The target is a protein of peptidase inhibitor family I36 from Nocardiopsis, possibly a single domain of it.

Target sequence: MPRSVFGRGRWAAVAAATTVIASGLVLTSSTAAQGASPAEQCTTAHPMNDAPDYTQDADGWPKTIPGDPGGSVYVFYEPVHGYNCAIVVSNGDSTYVDIGLRRSDGAGEPGWMDTTGASAGPVLIPAMEACIDVTAAVGERSITSRNTNCGS

Starting minibinder sequence: DELEERAEEAREAVAGMPPEELLEFIKENAKEILEILQELMERKEKAEFDAGLRRAALKSIFSKKQIEGVGALWQAQGSKYGAFSAVKELAKNQ

The two are predicted to dock like this:
């Protein structure tokens, strides 16, 4: 039965379909990143072929997102190409998670993503000798750190 | 308060939709949904950066269960993106 009604004429109507999808096995990589540490995930995701491994948390990280389920935000930096990497990890397994990273000066493209799962990221941006802003959400709670980690 | 009315109308339109139905609704309406989300964020920040604002914008239209359910369905179909990114991706095809 169609759910055809937005209250106003601005909205395209949607005919609701109750078709049962006889789908085969849906292959997902939903837990592939769960076994690798945040540092290893950032290392694997680095866009440069000869980037050094991420091994140490950047100063002041990780940070906790409180609440239920709560989570942790990781930030790493490597000095050869100047890439910052950020990941958020939820303490729950089917949580809205969201991670973002940008230069504080507004230059370049911000990196951000949201997902539903145990983690979001990695996101990487070049920010050599620049302050960064980091934002993250787990469930209905969030933190944002601005003008941080300047110059390493 | 035109933005709030648009958000409320969308919320009423999706009320109670299970994830499969909600995804089809998003596919048909992605551009209009994205405009609402972006305008809600722009009231507080010039760009779509703050994760808390993204989450709050989504909640203006979708329930917590809808956000998580449509995200999980999108992931099960091979995407690595959640509800906000799904709206953005689908809006590009409108």
């Amino acid at each position: 039965m169609p759910r055809s009604v937005f209250g106003r004429g601005r909205w395209a109507a949607v005919a609701a379909a109750t078709t049962v999808i006889a789908s085969g096995l849906v292959l997902t990589s939903s837990t592939a990143a769960q076994g690798a540490s945040p540092a290893e995930q950032c290392t694997t995701a680095h866009p440069m072929n000869d980037a050094p491994d991420y091994t140490q948390d950047a100063d002041g990280w990780p940070k906790t997102i409180p609440g239920d389920p709560g989570g942790s935000v990781y930030v790493f930096y490597e000095p050869v190409h100047g890439y910052n990497c950020a990941i958020v990890v939820s303490n729950g397994d089917s949580t809205y998670v969201d991670i973002g990273l940008r230069r504080s000066d507004g230059a370049g493209e911000p990196g951000w993503m949201d997902t539903t799962g145990a983690s979001a990221g990695p996101v990487l941006i070049p920010a050599m000798e620049a302050c960064i802003d980091v934002t993250a959400a787990v469930g209905e709670r969030s933190i944002t750190s601005r003008n941080t980690n300047c110059g390493s | 308060d035109e933005l709030e009315e648009r958000a409320e109308e969308a919320r009423e339109a999706v009320a109670g939709m299970p994830p499969e139905e909600l995804l089809e609704f998003i596919k048909e309406n992605a551009k209009e949904i994205l405009e609402i989300l972006q305008e809600l964020m722009e009231r507080k920040e010039k760009a779509e950066f703050d994760a808390g604002l993204r989450r709050a914008a989504l909640k203006s239209i979708f329930s917590k269960k809808q956000i998580e359910g449509v995200g999980a369905l999108w992931q099960a179909q091979g995407s690595k993106y959640g509800a906000f990114s799904a709206v953005k991706e689908l809006a590009k095809n409108q």

All structures and binding effects described here are predicted by computation, and none has been measured.

## Design 1

Problem: True or false: E28L, F49Q and R55M together would cost the starting binder some predicted binding.

Solution: True, binding is predicted to fall. Binder loop residue F49 lies against target G100, L101, R102, P110, D133 and T135, whereas glutamine only grazes target W112. In binder helix 3, M55 touches target E140 but gives up arginine's salt bridge to it and contacts with target Y96 and G139. L28, in binder helix 2, gains packing against target A12 and V14. Losing the aromatic ring is a plausible cause, though no mutation is isolated. The start remains the running best.

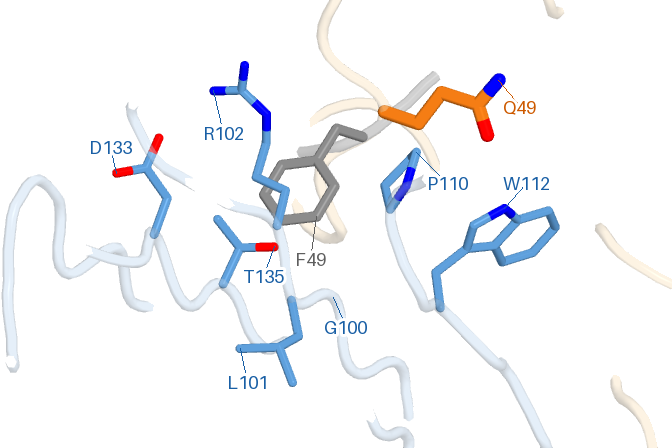
F49Q near target G100, R102, W112 and T135, with the old side chain gray, the new one orange and target residues blue. Each close-up shows one of several predicted models, with close polar atoms joined by dashes; a bond that most other predictions lack is treated as absent in the text.

## Design 2

Problem: Tell me whether the G52E variant gains or loses predicted affinity.

Solution: It loses a great deal of predicted affinity. G52, in binder helix 3, brushes target T135 and S142. The variant cannot be placed reliably on the target, so a lack of room for glutamate is only an inference.

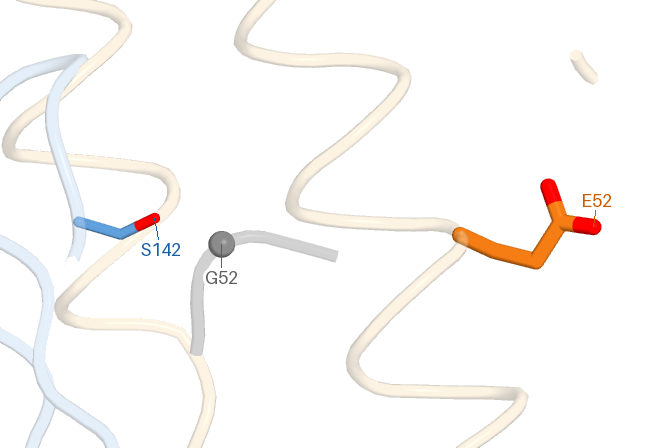
G52E overlaid on the earlier pose, beside target S142.

## Design 3

Problem: Rank K80V against the running best: which is expected to bind more strongly?

Solution: The running best, by a wide predicted margin. Binder loop residue K80 hydrogen-bonds to target T115 through its backbone, while the variant has no dependable binding arrangement. Valine has the same backbone groups, but its branching may disfavor the loop shape that positions them.

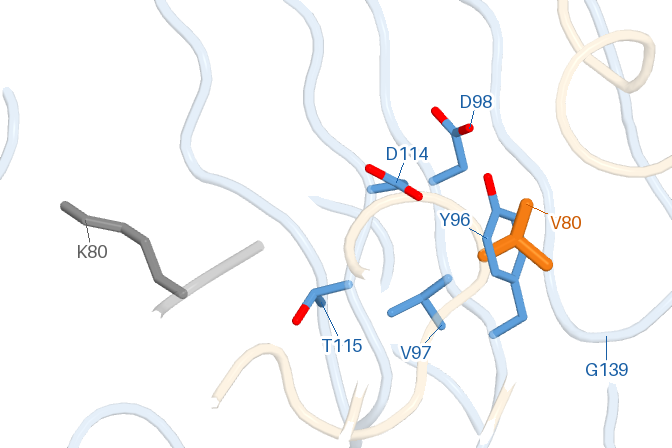
K80V overlaid on the earlier pose, with target Y96, D98, D114 and T115.

## Design 4

Problem: Is the Q77H variant predicted to bind the target more strongly?

Solution: No, it is predicted to bind far more weakly. Q77, in binder helix 4, has no lasting contact with the target, and the variant's placement is uncertain. The contacts do not explain this loss.

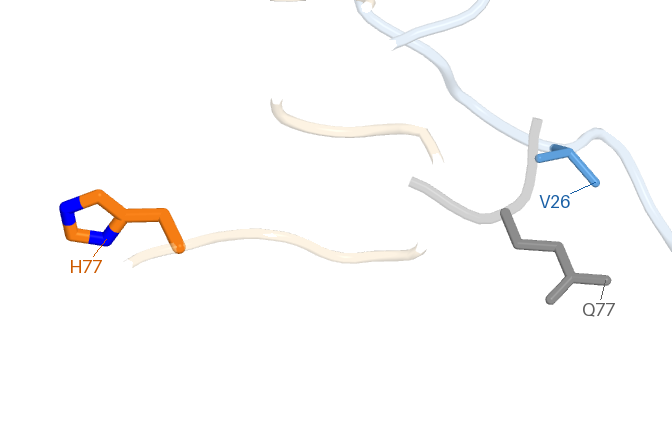
Q77H overlaid on the earlier pose, with target V26.

## Design 5

Problem: Does the K80I variant outperform the running best in modelled binding?

Solution: No, it is predicted to underperform badly. No trustworthy complex emerges to show whether the backbone bond to target T115 survives. Isoleucine, like valine, is uncharged and branches next to the backbone, suggesting that this binder loop prefers lysine's flexibility or charge.

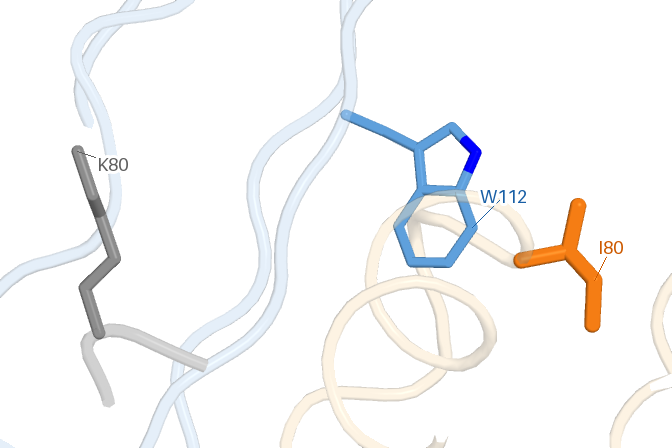
K80I overlaid on the earlier pose, with target W112.

## Design 6

Problem: Classify the effect of G82K on predicted binding as increased, decreased, or unchanged.

Solution: Predicted binding is sharply decreased. Binder loop residue G82 makes a backbone-to-backbone hydrogen bond with target D114, whereas the variant finds no convincing fit. Such a close approach may depend on glycine's small size or unusual backbone freedom.

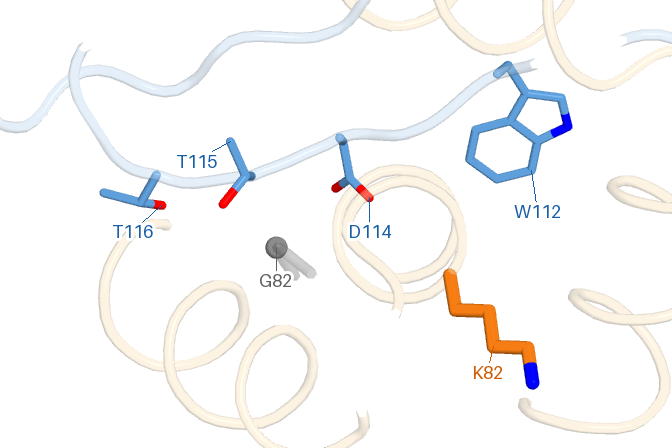
G82K overlaid on the earlier pose, with target W112, D114, T115 and T116.

## Design 7

Problem: True or false: combining A51I, R54Q and A72Y would weaken predicted binding.

Solution: True, and the predicted loss is large. In binder helix 3, A51 nestles against target D98 and T135 to A137, while R54 forms a salt bridge with target D98 and leans on target W112. A72, in binder helix 4, skims target T116. The new contacts cannot be established. Crowding at either alanine site or the missing charge could be responsible.

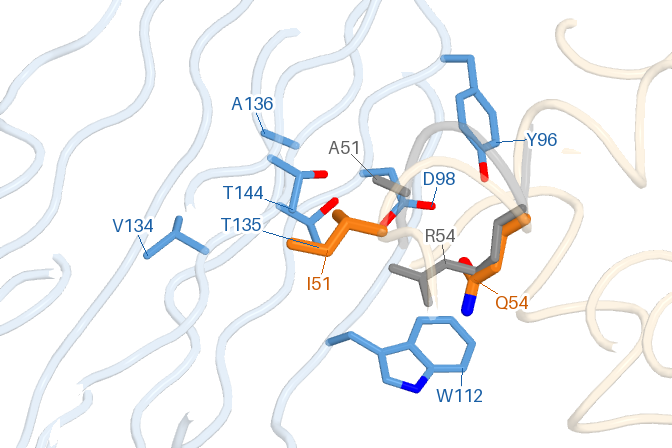
A51I and R54Q overlaid on the earlier pose, with target D98, W112, T135 and A136.

## Design 8

Problem: Tell me whether the variant with K64P, E68V and A86M gains or loses predicted affinity.

Solution: It gains predicted affinity. In binder helix 4, E68 only grazes target S94 to Y96 and T116, whereas V68 packs against target T116, perhaps because valine suits threonine's methyl group. Binder position 64 keeps a glancing contact with target E140, and position 86, in binder helix 5, still has no regular partner. Elsewhere, binder N29 and R55 gain packing against target A12 and E140 respectively, while binder F49 loses target P110. The credit cannot be divided, and all three mutations enter the running best.

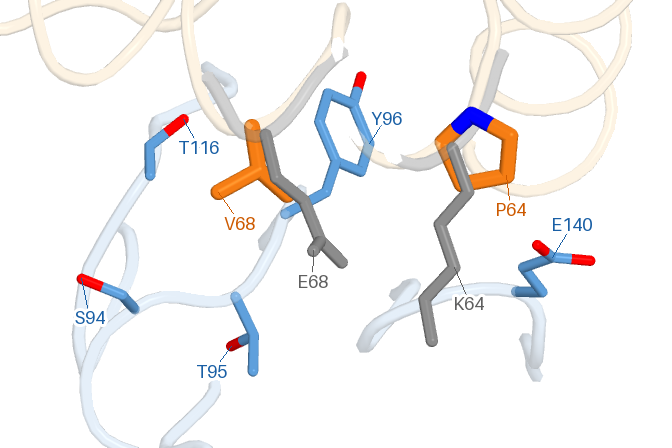
E68V and K64P with target S94, T95, Y96, T116 and E140.

## Design 9

Problem: Rank F49E against the running best: which has stronger predicted binding?

Solution: The running best is predicted to be stronger. Binder F49 covers target G100 to R102 and D133 to T135, but glutamate scarcely reaches target T135. This strand surface seems to favor a broad ring over a flexible polar group, which also fits the design containing F49Q.

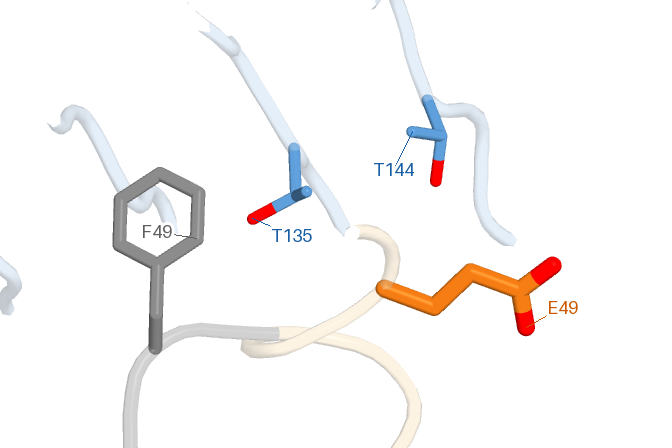
F49E with target T135 and T144, the old binder overlaid on the new pose.

## Design 10

Problem: Is the E28K variant predicted to bind more strongly?

Solution: Yes, its computed binding is stronger. E28, in binder helix 2, lightly brushes target A12 and V14. Lysine rests against target A12 and hydrogen-bonds to the backbone of target A13. Its long chain and terminal amine probably suit this loop by offering both packing and a hydrogen-bond donor. E28K is carried forward.

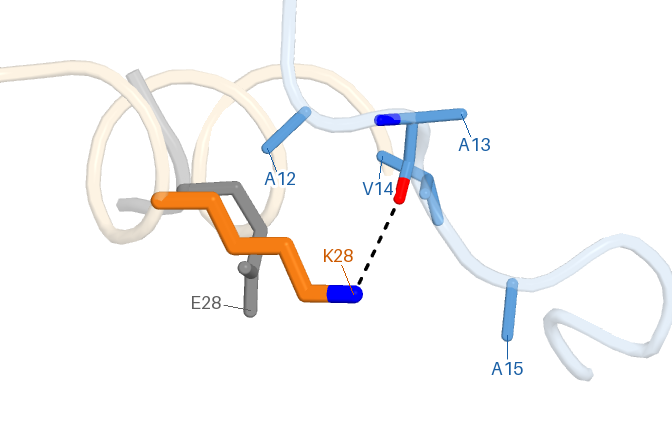
E28K beside target A12, A13, V14 and A15.

## Design 11

Problem: Does the variant with L34Y, R55Y and Y81E outperform the running best in modelled binding?

Solution: No, they are predicted to perform alike. Binder Y55 packs against target Y96, G139 and E140 without arginine's polar bonds. Binder loop residue Y81 lies on target M113, whereas glutamate only skims target D114 and T115. Position 34, in binder helix 2, has no steady partner either way. Binder E45 and D50 also lose salt bridges to target R146, and the latter its hydrogen bond to target T144. Gains and losses may cancel, and the running best stands.

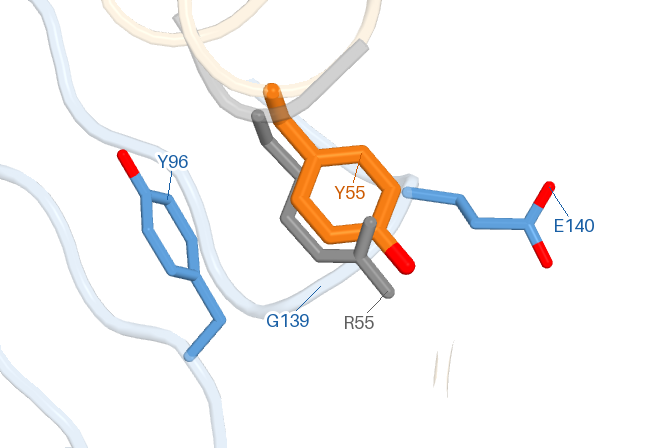
R55Y with target Y96, G139 and E140.

## Design 12

Problem: Classify the effect of R55Y alone on predicted binding as increased, decreased, or unchanged.

Solution: Predicted binding is increased. Binder R55's salt bridge to target E140 and hydrogen bond to target G139 give way to tyrosine packing across both, with contact to target Y96 retained. The ring's fit seems to outweigh the charge pair, although binder E9 also gains a salt bridge to target R10, and binder E20 meets target V20. R55Y joins the running best. Its benefit was probably masked earlier by L34Y, Y81E or both.

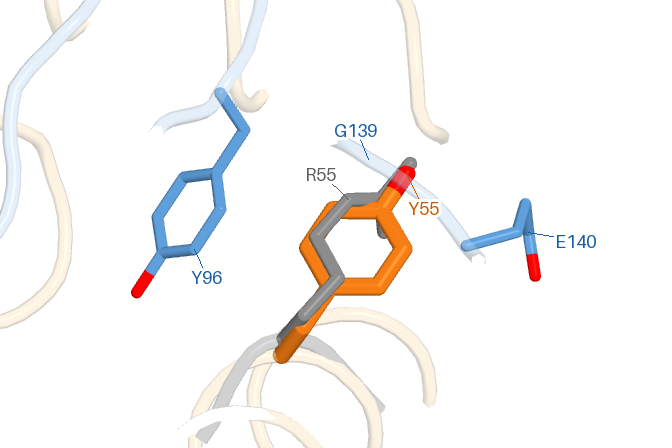
R55Y beside target Y96, G139 and E140.

## Design 13

Problem: True or false: Y81H would cost the binder some predicted binding.

Solution: False; predicted binding is about the same. Both rings lie against target M113, so histidine seems an adequate substitute in this binder loop. The running best keeps Y81.

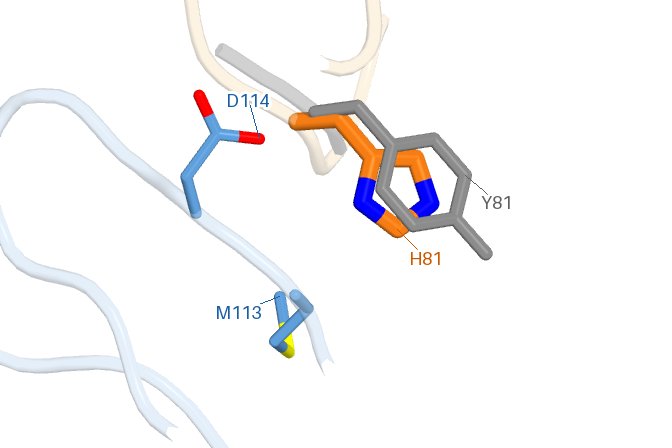
Y81H with target M113 and D114.

## Design 14

Problem: Tell me whether the variant with E45G, F49Y and L53A gains or loses predicted affinity.

Solution: Neither; predicted affinity is roughly unchanged. Binder Y49 keeps phenylalanine's contacts, adds target P110 and W112, and hydrogen-bonds to target R102 and T135. However, replacing binder loop residue E45 removes salt bridges to target R102 and R146. Position 53, in binder helix 3, has no consistent contact before or after. The effects may offset each other, and none of these mutations is kept.

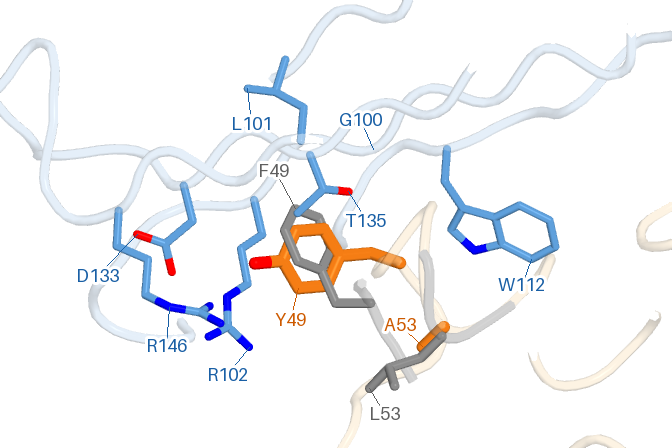
F49Y and L53A with target G100, R102, W112, T135 and R146.

## Design 15

Problem: Rank the variant with A10V, E45K and K88Y against the running best: which is expected to bind more strongly?

Solution: The running best has the stronger predicted binding. In binder helix 1, V10 loses alanine's contact with target W11. Binder K45 loses the salt bridges to target R102 and R146, which may now repel it. In binder helix 5, Y88 rests on target W112 as lysine does. The binder also shifts on the target, and no single mutation can be blamed. None is kept.

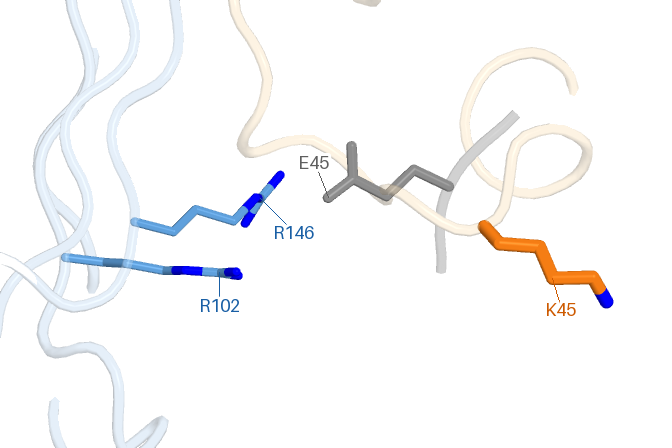
E45K with target R102 and R146.

## What the predictions favor

The overall best is design 12, carrying E28K, R55Y, K64P, E68V and A86M. It has a confidently modelled interface and is predicted to bind far better than the start.

Final sequence: DELEERAEEAREAVAGMPPEELLEFIKKNAKEILEILQELMERKEKAEFDAGLRYAALKSIFSPKQIVGVGALWQAQGSKYGAFSMVKELAKNQ

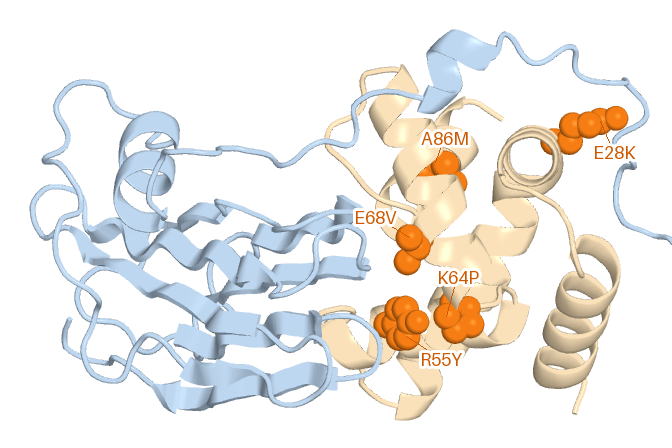
The whole final complex, with the target pale blue, the binder pale orange and side chains that differ from the start as orange spheres.

The predictions favor aromatic packing at two binder positions: phenylalanine, or perhaps tyrosine, at 49 over the target's strands, and tyrosine at 55 against target Y96, G139 and E140. They also favor binder K28 beside the target loop at A12 and A13, while binder helices 1 and 2 surround target W11. Binder V68 against target T116 is supported only together with P64 and M86. Either tyrosine or histidine serves at binder position 81.

The favored design keeps complementary charges, with binder E45 facing target R102 and R146 and binder R54 facing target D98, and a small alanine at binder position 51, though these are tested only in combinations. It also keeps the backbone of binder G82 to S85 bonded to target D114.

On the binder, the predictions argue against large charged replacements for G52 or G82, valine or isoleucine at 80, glutamate at 49, and histidine at 77.